# Side-chain preferences of a nanobody against a PadR-family regulator

The surface this nanobody covers is made of helices and adjoining loops: a low-lying patch rich in alanine and glycine, bordered by charged side chains and by a segment near the N-terminus. It belongs to a transcription regulator PadR N-terminal domain-containing protein from the Terrabacteria group.

Target sequence: MARTMSEPTYFILAALLDGPSHGYGVIKLAEQESGGRVRLAVGTLYGALDRLAGAGLVELDREETVQGRPRRYYRITPAGREAVTAEAERMRQAARAVTRRISPRTAQA

Starting nanobody: QLQLVESGGGLVQAGGSMRLSCAASRNTDNFSMGWHRQAPGKQRELVAKIYRQHPDYADSVKGRFTISRDNTKNTVYLQMNSLKVEDTAVYYCAATDVLTLDSYWGQGTQVTVSS

Modelled complex:
Amino acid sequence: MARTMSEPTYFILAALLDGPSHGYGVIKLAEQESGGRVRLAVGTLYGALDRLAGAGLVELDREETVQGRPRRYYRITPAGREAVTAEAERMRQAARAVTRRISPRTAQA
Amino acid sequence: QLQLVESGGGLVQAGGSMRLSCAASRNTDNFSMGWHRQAPGKQRELVAKIYRQHPDYADSVKGRFTISRDNTKNTVYLQMNSLKVEDTAVYYCAATDVLTLDSYWGQGTQVTVSS
């Protein structure tokens, strides 16, 4: 069975490429960048972040207190950058296999 | 399906060295490979992990342990130097597929450090 990165994982990592973030920013950007396909509940997001941290792809950046409640910020690690970049390249190559055959003039634009 | 087989554990005197090996049943390029340990009555803890060229270590072993991998043999190694009695534990090889986040575990190997 071919293994690919799930869209939620891909867009969570992508959302962290520009710097550390807490959950709301990641949720909003993942939905926006996926064209609405990735819509994460807060609990699902933090569960995914914990699993990604266990794999070494993200890490806790800082924790602060907002109105007496902890707020955790995560950042992507160098391993995480490499993983999402490799997946992006895989998808680019797959897309080129189609676009170069359908419209050669358009594919080069 | 990924199978992991550990080897290299045993008894060693404090201050000594030991190398653990973990052979995987197939290519591990897309896996975060690593070692966890569990001492009696303690929770299992991460020791070290490596994804491609990116190692990471628990603070308690930094400078003493080195994780490495040989992708031609699908094998990850843990070199343990300057061993202390508190390093005594069962050491488990673990692999996490960075694409699916599925995890796979070996059966564990005992490391005992005597004073």
């Amino acid at each position: 069975m071919a293994r690919t990165m799930s869209e939620p994982t891909y867009f969570i990592l992508a959302a962290l490429l520009d710097g550390p973030s807490h959950g709301y920013g990641v949720i909003k950007l993942a939905e926006q960048e996926s064209g609405g396909r990735v819509r994460l509940a807060v609990g699902t997001l933090y569960g995914a972040l914990d699993r990604l941290a266990g794999a070494g792809l993200v890490e806790l950046d800082r924790e602060e207190t907002v109105q007496g409640r902890p707020r955790r910020y995560y950042r992507i690690t160098p391993a995480g950058r490499e993983a999402v970049t490799a997946e992006a390249e895989r998808m680019r190559q797959a897309a080129r296999a189609v676009t170069r055959r359908i419209s050669p003039r358009t594919a080069q634009a | 399906q990924l199978q992991l087989v550990e080897s290299g554990g045993g008894l060693v005197q404090a201050g000594g060295s030991m190398r653990l090996s973990c052979a995987a049943s197939r290519n591990t390029d897309n896996f975060s490979m690593g070692w966890h340990r569990q001492a009696p009555g303690k929770q299992r803890e991460l020791v070290a992990k490596i994804y491609r060229q990116h190692p990471d270590y628990a603070d308690s072993v930094k400078g003493r342990f080195t994780i490495s991998r040989d992708n031609t043999k699908n094998t990850v190694y843990l070199q343990m130097n300057s061993l202390k009695v508190e390093d005594t534990a069962v050491y488990y090889c673990a692999a996490t597929d960075v694409l699916t986040l599925d995890s796979y575990w070996g059966q564990g190997t005992q490391v005992t450090v005597s004073s």

Residues are numbered sequentially along each chain, without an antibody numbering scheme. Each variant makes one edit to the incumbent, the best design so far, and is compared with it. All structures and binding changes come from a computational model, and none is measured.

## 1. R52G

If we introduce R52G, the prediction is looser binding. Arg52, in the binder's CDR2, lies against target Glu82 and forms a salt bridge with it. Glycine removes the charge and frees the backbone, either of which could matter, but the variant cannot be placed reliably on the target, so its contacts are unknown. Arg52 stays.

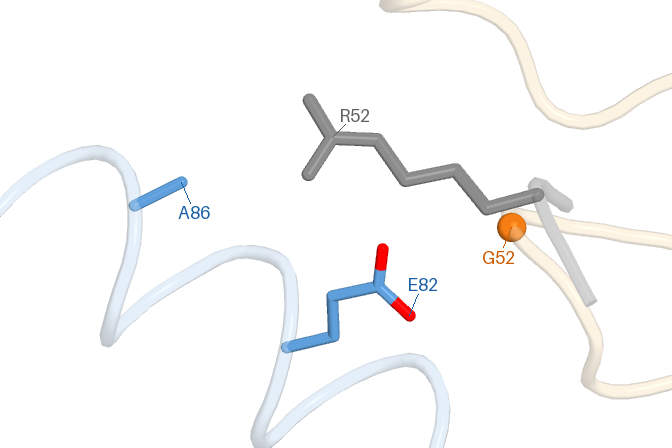
R52G beside target Glu82 and Ala86, with the old side chain in gray, the new residue in orange and target residues in blue. Each close-up shows one of several predicted models, with close polar atoms joined by dashes; the text goes by what most predictions agree on, which may be fewer bonds.

## 2. V98F

Against the incumbent, V98F is predicted to make a far poorer binder. Val98 in CDR3 makes a hydrophobic contact with target Leu57. With phenylalanine, the model finds no dependable arrangement of the complex. The ring may be too large for the space that valine occupies, and the edit is dropped.

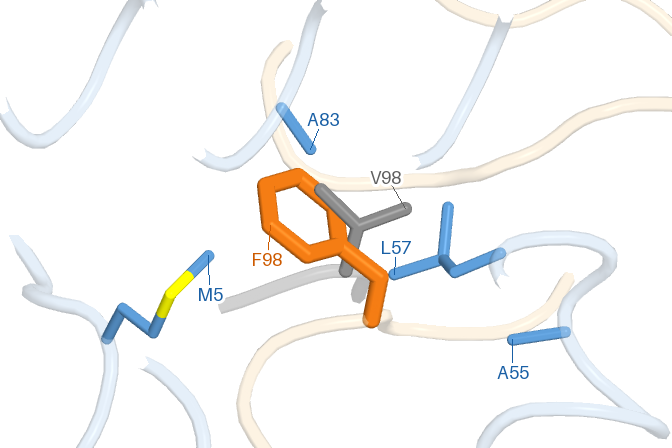
V98F with target Met5, Ala55, Leu57 and Ala83.

## 3. T96I

As long as T96I is included, the binder is expected to outbind the incumbent. Thr96 in CDR3 rests against target Ala55, and isoleucine extends that contact to Gly54, although binder Lys49 loses its own contact with Ala55. Isoleucine keeps threonine's branch at the β-carbon while replacing the hydroxyl with hydrocarbon, which plausibly suits a patch without polar side chains. Ile96 is carried forward.

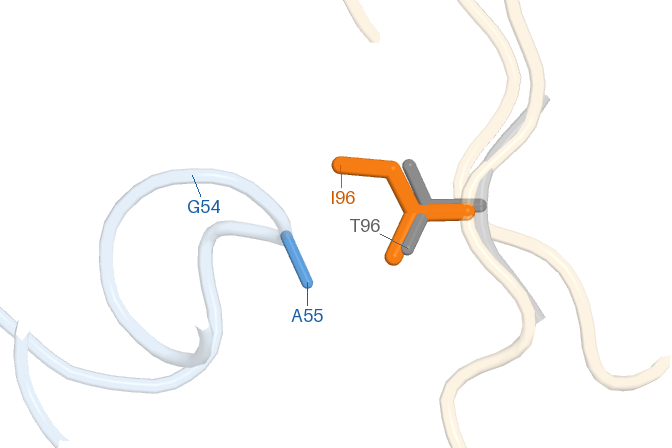
T96I with target Gly54 and Ala55.

## 4. N30D

If the binder takes on N30D, its modelled engagement with the target is enhanced. Asn30 in CDR1 has no consistent partner, whereas aspartate forms a salt bridge with target Arg90. The two side chains are nearly the same shape, so the gain probably comes from placing a negative charge near a basic part of the target. Asp30 joins the incumbent.

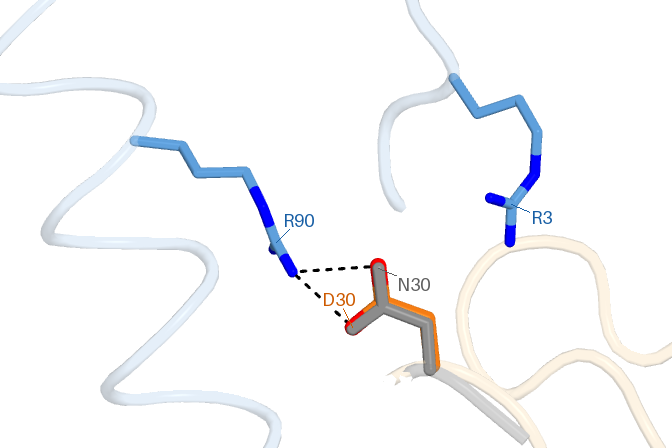
N30D with target Arg3 and Arg90.

## 5. I96M

Introduce I96M and the result is a decline in predicted binding. Methionine in this CDR3 position meets target Gly54 and Ala55 just as isoleucine does, so the contacts do not explain the loss. A flexible, unbranched chain may fit this shallow surface less well than a compact one. Ile96 is retained.

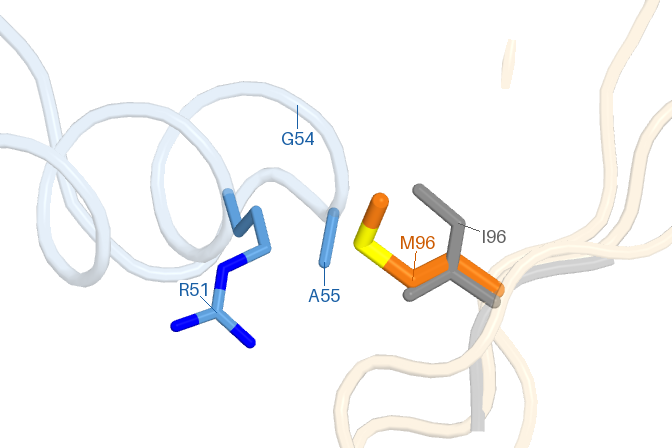
I96M with target Arg51, Gly54 and Ala55.

## 6. D30Y

With D30Y, the computed association seems to deteriorate sharply. The salt bridge from CDR1 to target Arg90 disappears, and tyrosine only grazes target Arg3. The loss agrees with the earlier advantage of aspartate over neutral asparagine, though the bulk of the ring may add a cost of its own. Asp30 stays.

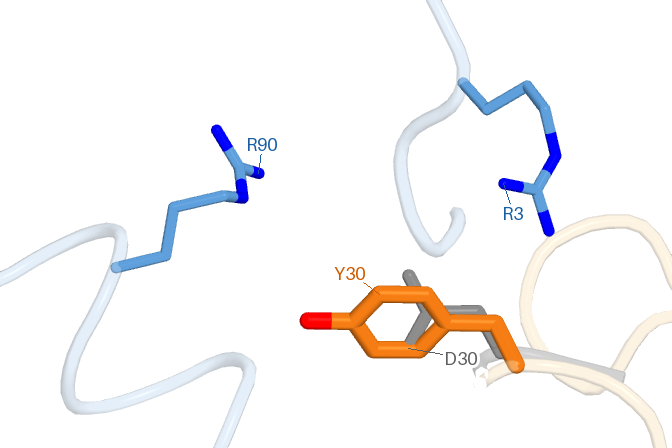
D30Y with target Arg3 and Arg90.

## 7. D97A

If we introduce D97A, we see looser binding in the model. Asp97 in CDR3 forms a salt bridge with target Arg3, and alanine offers no lasting contact in its place. Binder Arg26 also ceases to lie near that arginine, but any relief from repulsion apparently fails to repay the lost ion pair. Asp97 is kept.

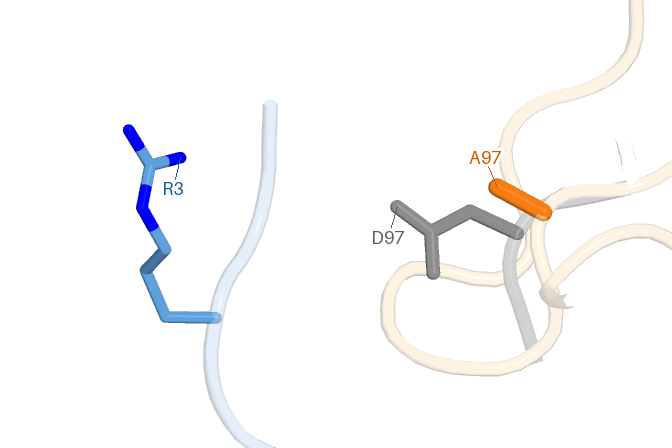
D97A with target Arg3.

## 8. Y51L

Compared with the incumbent, Y51L is predicted to leave the nanobody a much poorer binder. Tyr51 in CDR2 lies along a target helix, across Ala79, Glu82 and Ala83. Of these, leucine keeps only Ala79, while picking up target Leu57. The neighbouring binder Arg52 also loses both its packing and its salt bridge with Glu82, which suggests that the ring helps to position it. The edit is set aside.

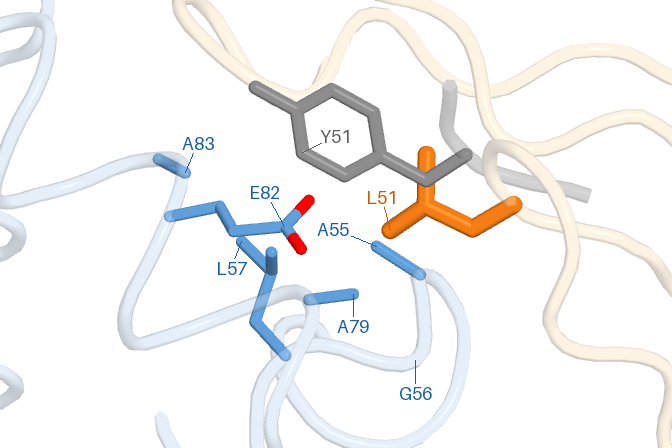
Y51L with target Ala55, Gly56, Leu57, Ala79, Glu82 and Ala83.

## 9. K49R

With K49R included, the binder is expected to outperform the incumbent. Lys49 in CDR2 hydrogen-bonds to the backbone of target Ala53 and Gly54 and sits against Gly56, and arginine does the same. The new contact is elsewhere, a backbone hydrogen bond between binder Thr100 and target Arg51. Arginine's broad guanidinium group is well suited to backbone carbonyls and may seat the binder a little differently, but that link is an inference. Arg49 is carried forward.

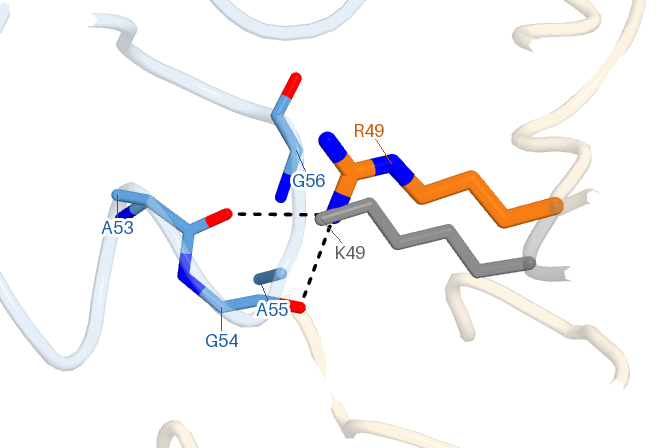
K49R with target Ala53, Gly54, Ala55 and Gly56.

## 10. Q53N

If the binder takes on Q53N, its predicted engagement is essentially preserved. Neither glutamine nor the shorter asparagine makes a persistent contact from this CDR2 position, so the length of the amide side chain probably matters little. The incumbent keeps Gln53.

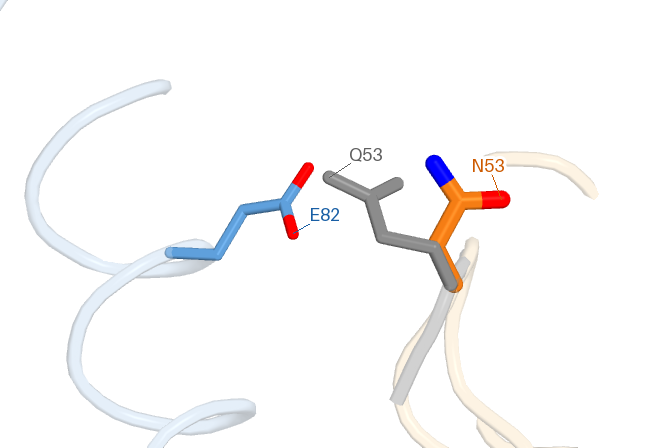
Q53N with target Glu82.

## 11. I96L

Introduce I96L and what follows is a large decline in computed binding. In the current incumbent, Ile96 in CDR3 touches target Ala55, and leucine does too. Elsewhere, binder Phe31 gains a contact with target Arg3, and binder His54 no longer rests against target Glu82. These changes do not clearly account for so large a loss, but they hint that moving the branch outward by one carbon shifts the binder on its site. Ile96 stays.

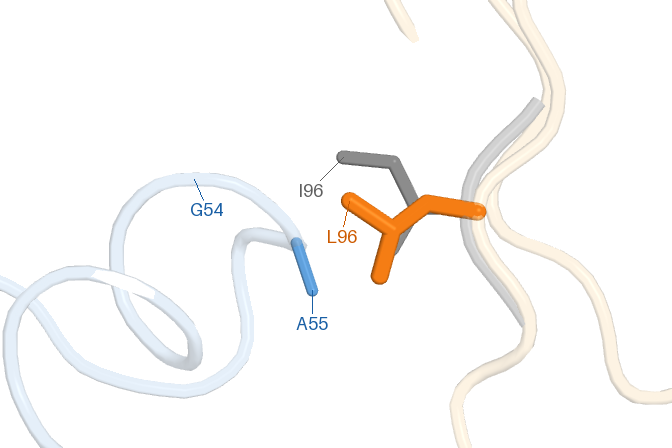
I96L with target Gly54 and Ala55.

## 12. R26W

With R26W, the modelled association seems to hold. Arg26 in CDR1 lies near target Arg3, placing two positive charges together. Tryptophan removes that pairing without establishing a contact of its own. The lack of any clear gain suggests that the repulsion is weak, and the edit is not adopted.

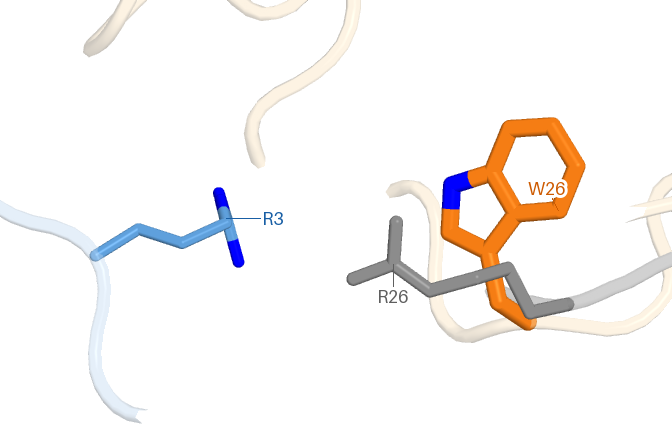
R26W with target Arg3.

## 13. Q53K

If we introduce Q53K, predicted binding stays about level. A positive charge in CDR2 could in principle attract target Glu82, but lysine, like glutamine, finds no regular partner. Charge appears useful only where the side chain is placed to pair with the target. Gln53 remains in the binder.

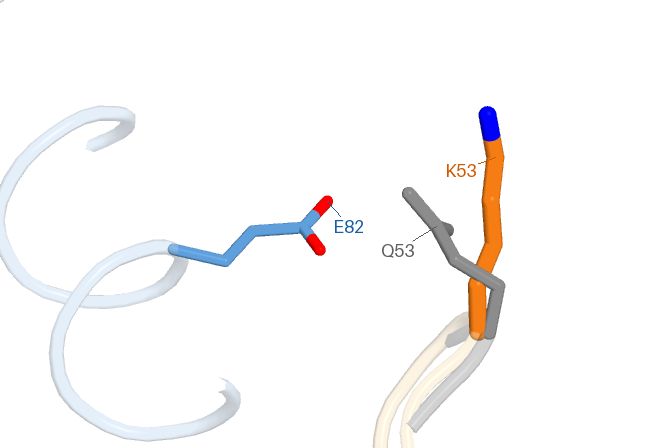
Q53K with target Glu82.

## 14. R52L

Set against the incumbent, R52L is predicted to give a far weaker binder. Leucine in CDR2 still lies against target Glu82 but cannot form the salt bridge, and binder Tyr51 loses its contact with the same glutamate. Together with the glycine variant, this suggests that the position needs arginine's charge or reach, and that hydrocarbon contact is no substitute. Arg52 is retained.

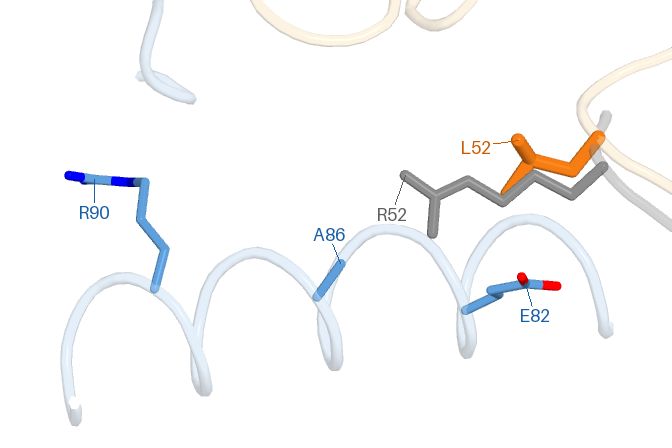
R52L with target Glu82, Ala86 and Arg90.

## 15. L99Y

As long as it carries L99Y, the binder is expected to underperform the incumbent. Leu99 in CDR3 sits against target Arg3 and Met5. Tyrosine keeps both and also reaches target Thr4 and Glu87, so the contacts alone do not explain the decline. Accommodating the larger ring and its hydroxyl may cost more than the added contact returns. Leu99 stays.

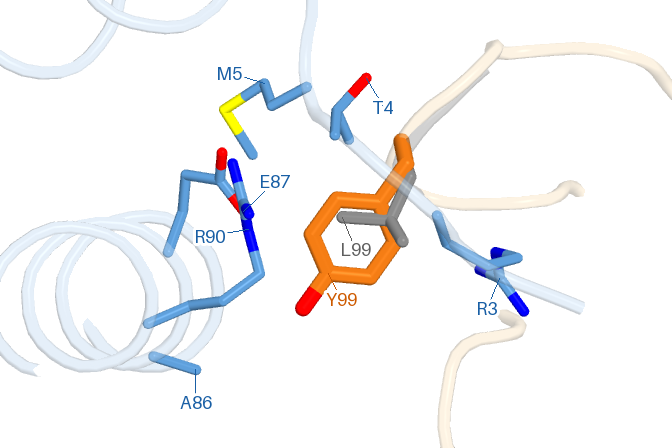
L99Y with target Arg3, Thr4, Met5, Ala86, Glu87 and Arg90.

## 16. R26H

If the binder takes on R26H, its computed engagement is about the same. Histidine ends the close approach between the CDR1 arginine and target Arg3, and makes no stable contact itself. As with tryptophan, removing the like charge brings no evident benefit, perhaps because flexible arginines can easily adjust to one another. Arg26 is kept.

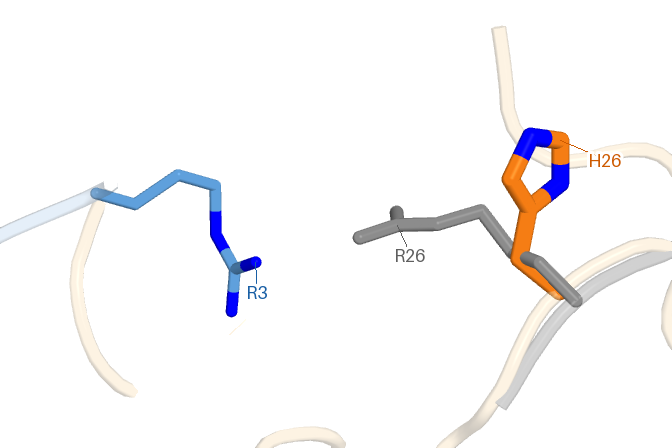
R26H with target Arg3.

## The resulting design and what the target favors

The best design combines T96I, N30D and K49R, and is predicted to bind far better than the starting nanobody. Its interface is modelled with confidence. In this complex, binder Asp30 pairs with target Arg3 instead of Arg90, so it may be able to use either arginine.

Final sequence: QLQLVESGGGLVQAGGSMRLSCAASRNTDDFSMGWHRQAPGKQRELVARIYRQHPDYADSVKGRFTISRDNTKNTVYLQMNSLKVEDTAVYYCAAIDVLTLDSYWGQGTQVTVSS

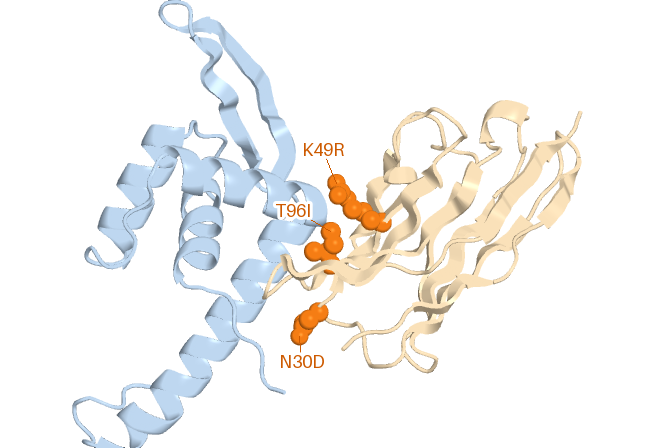
The whole final complex, with the target in pale blue, the binder in pale orange and the side chains changed by T96I, N30D and K49R as orange spheres.

Over the target's stretch from Ala53 to Leu57, the predictions favor compact, β-branched hydrophobic residues in CDR3. Isoleucine at binder position 96 outranks threonine, methionine and leucine, and valine at 98 far outranks phenylalanine. The exposed target backbone here accepts hydrogen bonds from binder position 49, where arginine is preferred to lysine. Binder Ser32, Thr100 and Leu101 also contact this stretch or the helix leading into it, but no variant tests them.

Around that patch, the predictions favor complementary charges. Aspartates at binder positions 30 and 97 meet the target's arginines, and binder Arg52 pairs with target Glu82. Beside it, the aromatic Tyr51 of the binder covers the helix from target Ala79 to Ala83, accompanied by the untested binder His54. Against the target's N-terminal segment, leucine is preferred to tyrosine at binder position 99.

Binder positions 26 and 53 tolerate the replacements tried but gain nothing from them. The changes to avoid, on these predictions, are removing the charges at 30, 52 or 97, exchanging the ring at 51 for leucine, giving up the β-branch at 96, and placing aromatic bulk at 98 or 99.